Client: What surface does this antibody Fv cover on its target, a DUF3768 domain-containing protein from Alphaproteobacteria?

Target: MSPRLTIAELNDNFRKAFAPGTVVATRGVMALPEKVRERIVRKVRSFDDFTPDNDPHGEHDFGMIRDPDAGNIFWKIDYYDLDCEMGSPDPSDAAVTRRVLTIMLASEY

Starting Fv: VH: QVQLVQSGAEVKKPGSSVKVSCKASGGNDRPYTISWVRQAPGQGLEYLGEVDMKEGTTNYNKKFKGRVTITADKSTSTAYMELSSLRSEDTAVYYCARGLLKPGNLFTPMGYWGQGTMVTVSS VL: DVVMTQSPLSLPVTLGQPASISCRSSQSLLDFLLNTNLNWFQQRPGQSPRRLIYKVSNRSSGVPDRFSGSGSGTDFTLKISRVEAEDVGVYYCMQDLERTHTFGQGTKLEIK

A model of the two together, with the target as the first chain:
């Protein structure tokens, strides 16, 4: 009787907690000052600006944030198998899916 | 099915050097690293360093202070670890291991391991 | 370097009983992306090491669900809910937070 979470719910839970799954950052993000990186992380975790235009499939797997020092930052969730070798066989099934959230400068997308 | 195949066992004299190869096959086109870990007889695991197989950048355990050189040959998907100025305490099994890499951070470390290469240093 | 300390170093267990292995780091393994950079490896007798768990609690493909990892900060645990004969071997924790990755001393699991 336990309902399975939707892809969007799985993605929201992961983005807010940075778990379960792995969060990574690109070289451009890693080069930013520590305080700027911390601010970007807070904005990613609190992101809730999903619209039909920016999230047409309703998965909550991509977003853009703006930072006064770093400019535009993208975050993106990708779905892999448990070894992270191939795409997930079923992204709605957390037991077979490894979620990876990547934080990147817009110029790195 | 990712496979890592290492070169064969070596017997070396003190003061010489050894170069161990690790050929990766299988898997997909994702960026990955090859790490090197050794295990002396009856002892635990010790990290030596690693190489990014796409960019060629390296990371070393500072304990080995320039005695270890790790390189990558992208055309053959082969990593090499060279240890110089060998001593008897360098006698160990040397393993390579593949970890997946995303830009900026290692994503999943040492997920697949080679069979190991025994290096014996004796006079 | 981050020092990883395992206990116990020797762990005799009766088949079918639970086992628990502790690993403690000399500093927090939490990074700014909130990953906790603690991994577990198993080395069966005469074999290469095998990654069991990465990032504290994520099982690698093919690892049975009787293996679980937990912990945070500096204190971590690997549990085997029901030990089987194939679980004999040495278990290592490893941190990859710092450039120089380090392993614990190992815990030898044996069936008594």
């Amino acid at each position: 009787m336990s309902p399975r979470l939707t892809i969007a719910e799985l993605n929201d839970n992961f983005r807010k907690a940075f778990a379960p799954g792995t969060v990574v950052a690109t070289r451009g993000v890693m080069a930013l000052p520590e305080k700027v990186r911390e601010r970007i992380v807070r904005k990613v975790r609190s992101f809730d600006d999903f619209t039909p235009d920016n999230d047409p499939h309703g998965e909550h797997d991509f977003g853009m944030i703006r930072d006064p020092d770093a400019g535009n930052i993208f975050w993106k969730i990708d779905y892999y198998d448990l070894d992270c070798e191939m795409g997930s066989p079923d992204p709605s099934d957390a037991a077979v899916t490894r979620r990876v959230l990547t934080i990147m400068l817009a110029s790195e997308y | 099915q990712v496979q890592l195949v290492q070169s064969g066992a070596e017997v070396k004299k003190p003061g010489s050097s050894v170069k161990v190869s690790c050929k990766a096959s299988g898997g997909n086109d994702r960026p990955y690293t090859i790490s090197w870990v050794r295990q002396a007889p009856g002892q635990g695991l010790e990290y030596l360093g690693e190489v990014d197989m796409k960019e060629g950048t390296t990371n070393y355990n500072k304990k080995f202070k320039g005695r270890v050189t790790i390189t990558a040959d992208k055309s053959t998907s082969t990593a090499y670890m060279e240890l110089s100025s060998l001593r008897s305490e360098d006698t160990a099994v040397y393993y390579c291991a593949r970890g997946l890499l995303k830009p900026g951070n290692l994503f999943t470390p040492m997920g697949y391991w080679g069979q190991g290469t025994m290096v014996t240093v004796s006079s | 370097d981050v020092v990883m300390t395992q206990s116990p170093l020797s762990l005799p267990v009766t088949l079918g009983q639970p086992a628990s292995i502790s690993c403690r780091s000399s500093q927090s393994l939490l990074d700014f992306l909130l990953n906790t950079n603690l991994n577990w490896f198993q080395q069966r007798p005469g074999q290469s090491p095998r990654r069991l768990i990465y990032k504290v609690s994520n099982r690698s493909s093919g690892v049975p669900d009787r293996f679980s990892g937990s912990g945070s900060g500096t204190d971590f645990t690997l549990k085997i809910s029901r030990v089987e004969a194939e679980d004999v071997g040495v278990y290592y924790c490893m941190q990859d937070l710092e450039r120089t990755h380090t392993f614990g001393q190992g815990t030898k699991l044996e069936i008594k």

Consultant: It covers a largely nonpolar patch around target strand residues Thr22 to Ala25, nearby helices, and a loop carrying target Asp83, Cys84 and Glu85. Numbering is sequential along each chain. None of these binders has been made or tested, so all structures and outcomes are predictions.

Client: What does heavy Asn28 to Ser do?

Consultant: It ranks better and becomes the parent, the design that further substitutions build on. In CDR-H1, Asn hydrogen-bonds to the backbone of target Glu85. Ser bonds to that glutamate through both its own backbone and its hydroxyl, probably a better fit for the acidic group.

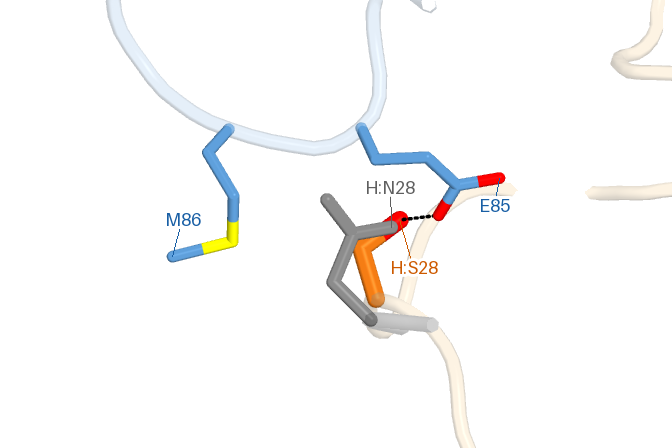
Heavy Asn28 to Ser near target Glu85 and Met86, with the old side chain gray, the new one orange and the target blue. In every panel, a dashed line is a polar contact in that particular model; the text goes by what most predictions agree on, which may be fewer bonds.

Client: And heavy Pro103 to Ala?

Consultant: Predicted binding is stronger, so Ala is kept. Pro in CDR-H3 only grazes target Ala25 and Thr26, whereas Ala rests against Thr26. Heavy Lys102 also reaches target Val100, although light Arg51 loses a salt bridge to target Asp83. Removing the rigid ring may let the loop settle.

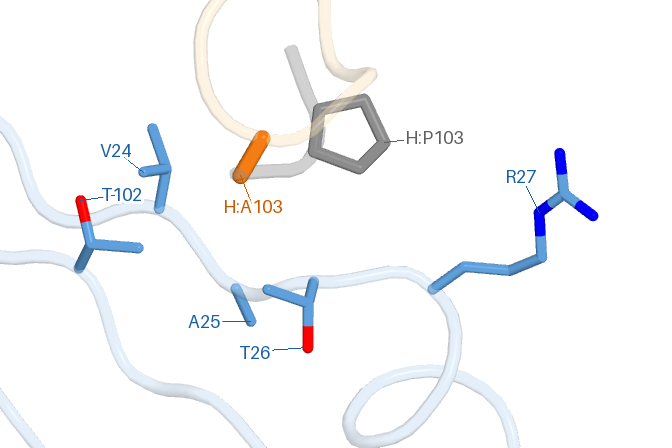
Heavy Pro103 to Ala near target Ala25 and Thr26.

Client: How about light Asn35 to Ser?

Consultant: It comes out behind the parent in the prediction. This CDR-L1 Asn hydrogen-bonds to the backbone of target Val23. Ser makes only faint contact and is probably too short to keep the bond.

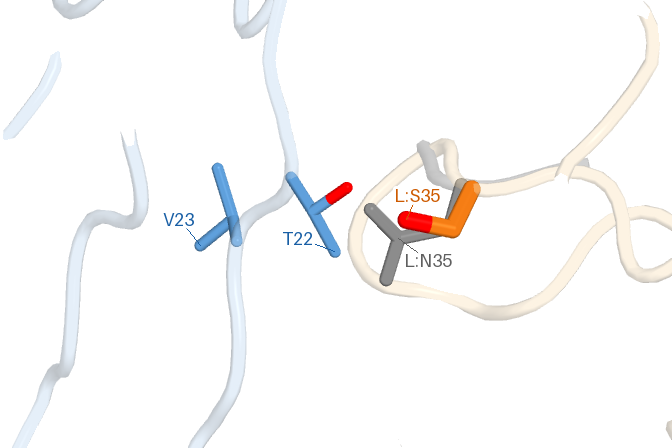
Light Asn35 to Ser beside target Thr22 and Val23.

Client: What happens with heavy Lys102 to Pro?

Consultant: It is predicted to destabilize the complex. Lys in CDR-H3 lies across target Val24 and Val100, forms a salt bridge with Asp78 and hydrogen-bonds to Tyr80. Pro keeps almost none of this, and heavy Ala103 and Asn105 lose contacts too. A new salt bridge from heavy Asp52 to target Arg27 apparently cannot compensate.

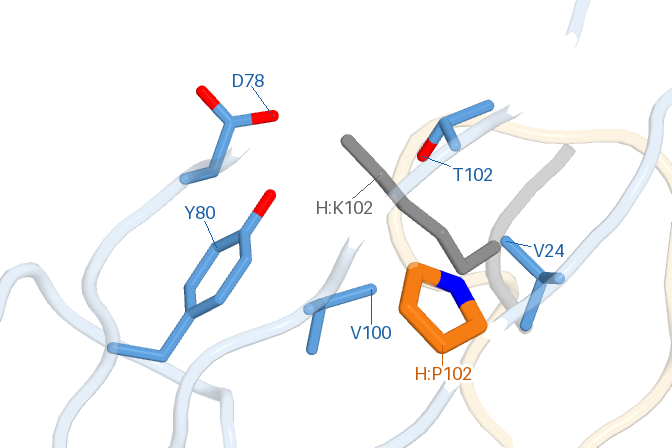
Heavy Lys102 to Pro near target Val24, Asp78 and Tyr80.

Client: And heavy Lys102 to Asn?

Consultant: That also ranks worse, so Lys stays. Asn retains only the contact with target Val24. Together, the two substitutions suggest that this site favors a long side chain with a positive tip.

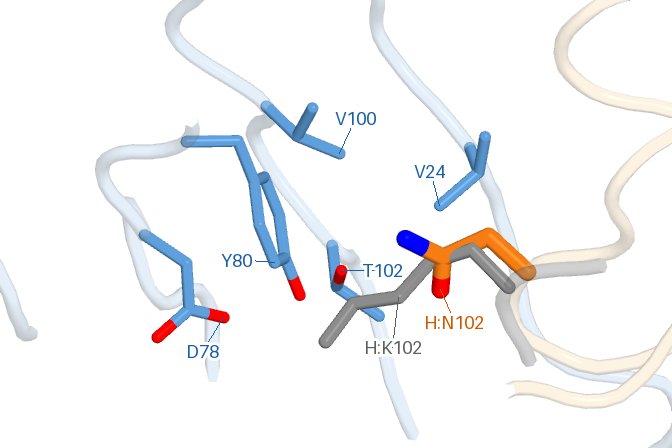
Heavy Lys102 to Asn near target Val24, Asp78 and Tyr80.

Client: What about heavy Phe107 to Arg?

Consultant: Predicted binding is far weaker. The CDR-H3 ring sits against target Thr22, Cys84 and Val100, while Arg finds no lasting contact. A charged group likely suits this mostly nonpolar patch poorly.

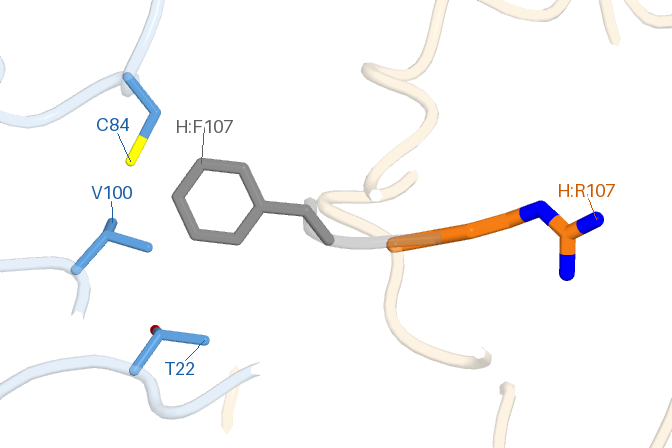
Heavy Phe107 to Arg near target Thr22, Cys84 and Val100.

Client: How does heavy Arg98 to His fare?

Consultant: It is a poorer predicted binder. The shorter, mostly neutral His gives up this CDR-H3 position's salt bridge to target Glu85. Heavy Ser28 also loses its hold on that glutamate, and a new hydrogen bond to it from heavy Tyr112 seems insufficient.

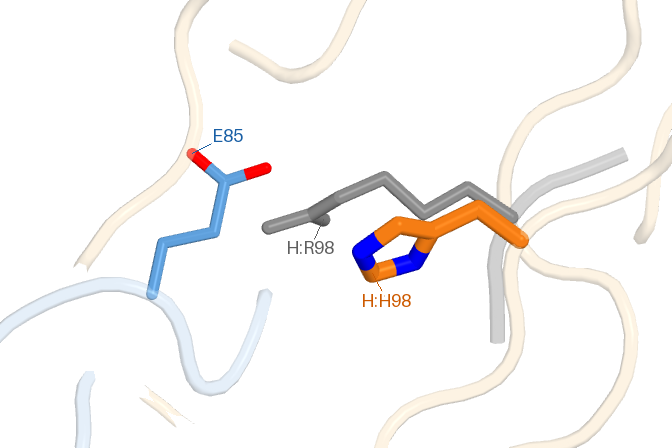
Heavy Arg98 to His beside target Glu85.

Client: And heavy Ala103 to Phe?

Consultant: It ranks about level, and Ala stays. Phe extends the contact from target Thr26 to Val24, Ala25 and Thr102. However, heavy Lys102 loses its salt bridge and heavy Asn105 its hydrogen bond, so the added packing may be offset by lost polar contacts.

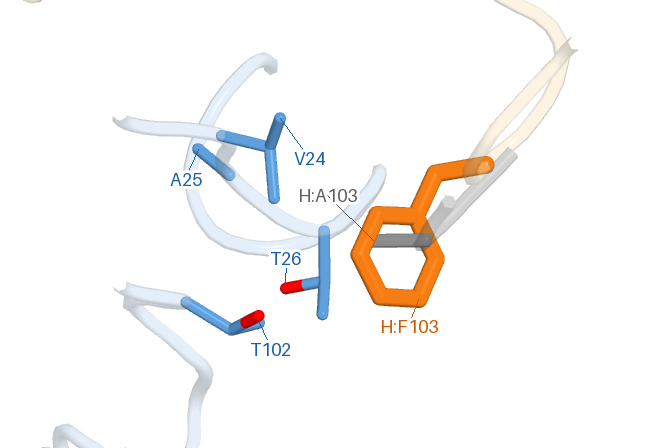
Heavy Ala103 to Phe near target Val24, Ala25, Thr26 and Thr102.

Client: What does light Arg59 to Glu do?

Consultant: Predicted binding is essentially unchanged, and the parent stands. Either residue at this CDR-L2 position hydrogen-bonds to target Arg98 through its own backbone, which may explain why reversing the charge matters little.

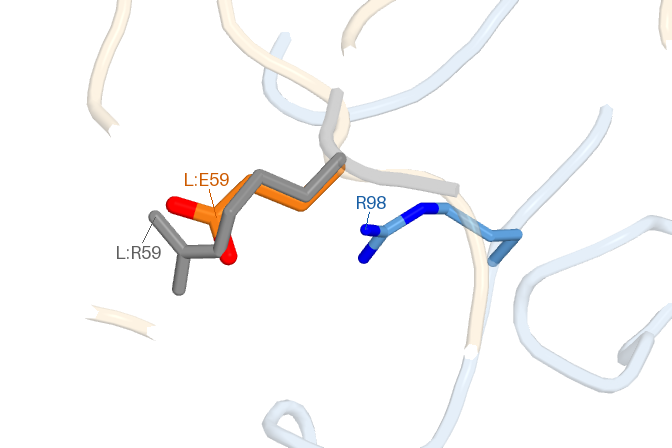
Light Arg59 to Glu beside target Arg98.

Client: What about light Leu34 to Ile?

Consultant: The design ranks worse. Leu in CDR-L1 leans on target Phe18, while Ile meets Val23 and Val41 instead. Light Phe32 loses target Val41, and light Leu33 loses target Val23 and Val24. Branching nearer the backbone may displace these neighbors, despite some new contacts elsewhere.

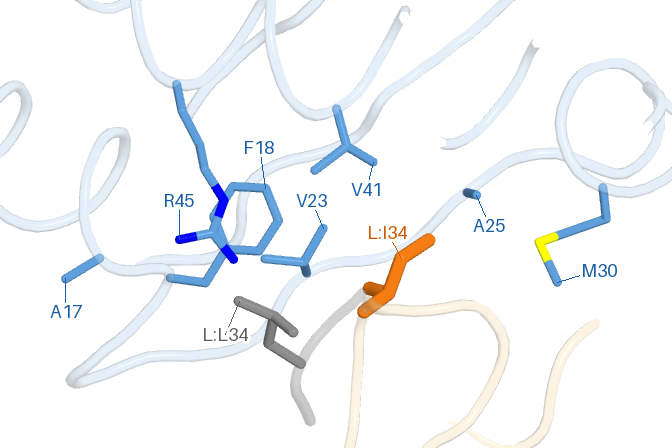
Light Leu34 to Ile near target Phe18, Val23 and Val41.

Client: And light Asn35 to Glu?

Consultant: It comes out far behind in the prediction. Glu keeps the hydrogen bond to the target Val23 backbone and adds contact with Thr22, but heavy Thr108 and light Arg59 lose contacts. That hardly explains so large a drop; placing a negative charge against the strand may be costly.

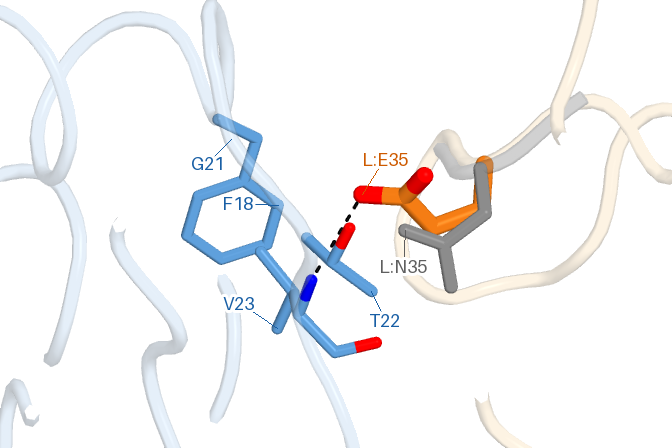
Light Asn35 to Glu near target Thr22 and Val23.

Client: How about light Phe32 to Trp?

Consultant: It is predicted to stabilize the complex and joins the parent. Trp in CDR-L1 keeps the contacts with target helix residues Met30, Arg37 and Val41, and adds Ala25 on the strand. The larger ring system seems to fill the space between them more fully.

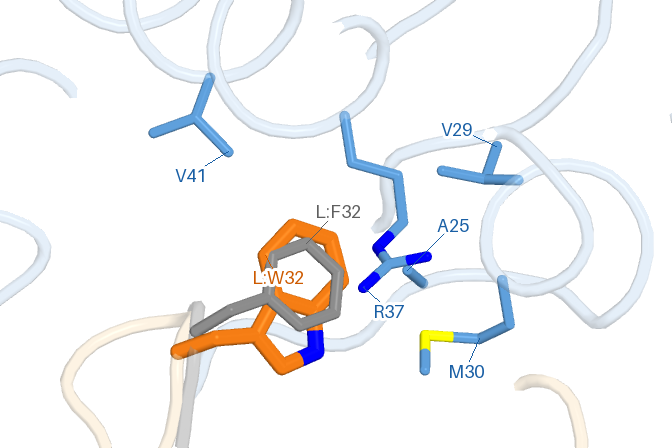
Light Phe32 to Trp near target Ala25, Met30, Arg37 and Val41.

Client: What happens with heavy Phe107 to Leu?

Consultant: This is a better predicted binder and becomes the parent. Leu touches target Thr22, Cys84 and Val100 just as Phe does, so the contacts alone do not explain the gain. Given the Arg result, the site seems to prefer a nonpolar side chain, with Leu perhaps fitting more easily.

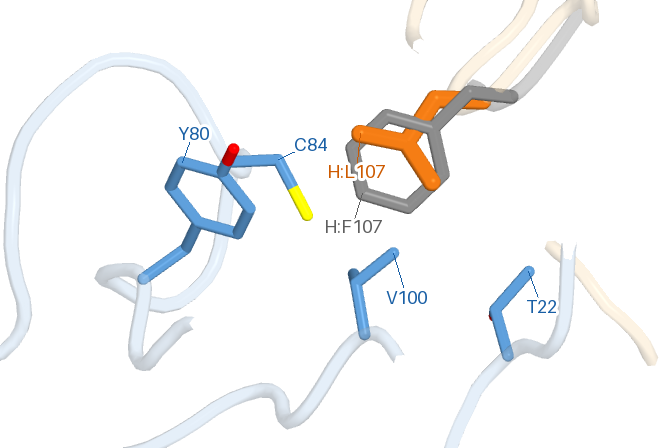
Heavy Phe107 to Leu near target Thr22, Cys84 and Val100.

Client: And heavy Asn105 to Ser?

Consultant: The ranking hardly moves, so Asn remains. Both small polar residues at this CDR-H3 position touch target Val24 and hydrogen-bond to the Ala25 backbone, apparently doing the same job.

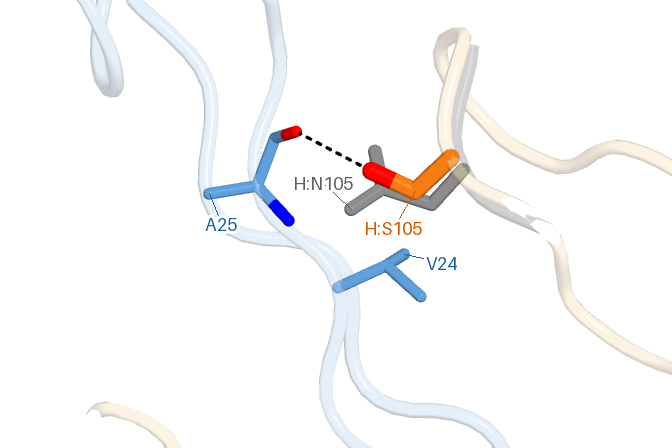
Heavy Asn105 to Ser beside target Val24 and Ala25.

Client: What about light Tyr54 to Gln?

Consultant: It comes out about even in the prediction and is not kept. This framework Tyr hydrogen-bonds to target Arg98 and the Leu82 backbone. Gln merely brushes that arginine, and light Lys55 loses target Thr22. The contacts leave the tie unexplained, though water may satisfy these polar groups equally well.

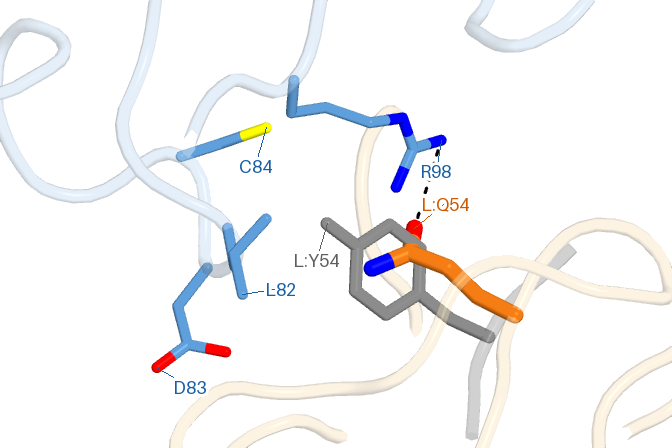
Light Tyr54 to Gln near target Leu82 and Arg98.

Client: And heavy Lys54 to Glu?

Consultant: Predicted binding is much the same, and Lys stays. Neither residue at this CDR-H2 position holds a contact with the target, so its charge probably matters little.

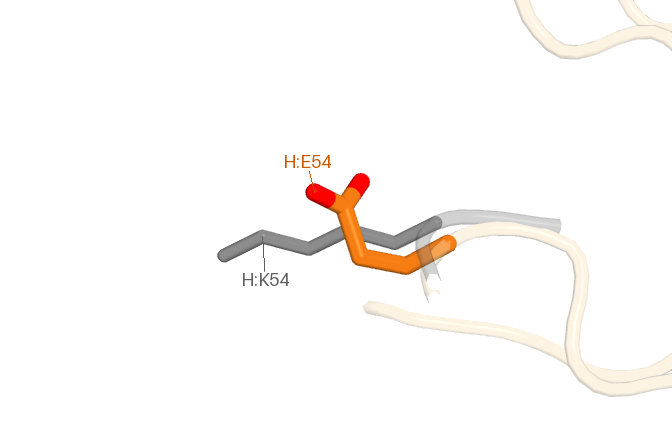
Heavy Lys54 to Glu, with no target residue close enough to draw.

Client: Which design is best overall?

Consultant: The one carrying heavy Ser28, Ala103 and Leu107 with light Trp32. It ranks far better than the start, and its interface is predicted with confidence.

Final Fv: VH: QVQLVQSGAEVKKPGSSVKVSCKASGGSDRPYTISWVRQAPGQGLEYLGEVDMKEGTTNYNKKFKGRVTITADKSTSTAYMELSSLRSEDTAVYYCARGLLKAGNLLTPMGYWGQGTMVTVSS VL: DVVMTQSPLSLPVTLGQPASISCRSSQSLLDWLLNTNLNWFQQRPGQSPRRLIYKVSNRSSGVPDRFSGSGSGTDFTLKISRVEAEDVGVYYCMQDLERTHTFGQGTKLEIK

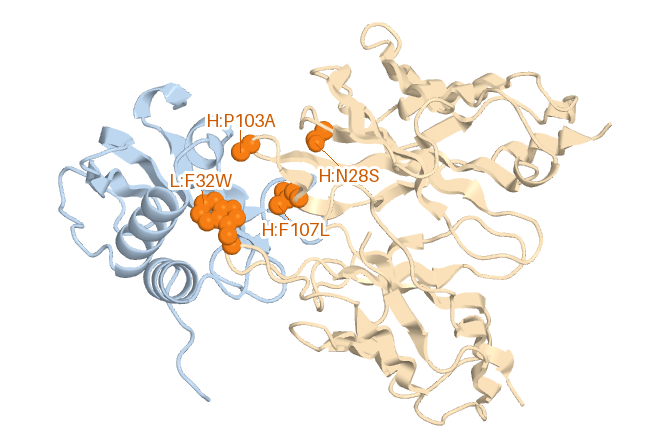
The final complex, with the target pale blue, the binder pale orange and side chains that differ from the start as orange spheres.

Client: So what does this target want from a binder?

Consultant: The predictions favor well-fitted nonpolar side chains over the strands and helices: a large aromatic at light 32, and Leu at light 34 and heavy 107. Around them, they favor heavy Lys102 and Arg98 pairing with target Asp78 and Glu85, heavy Ser28 also bonding to that glutamate, and neutral light Asn35 reaching the target Val23 backbone. Ala is enough at heavy 103.

They argue against Arg at heavy 107, Glu or Ser at light 35, Ile at light 34, Pro at heavy 102 or 103, and shorter, uncharged replacements for those two basic residues. Extra contacts seem to offer little when they cost neighboring residues theirs.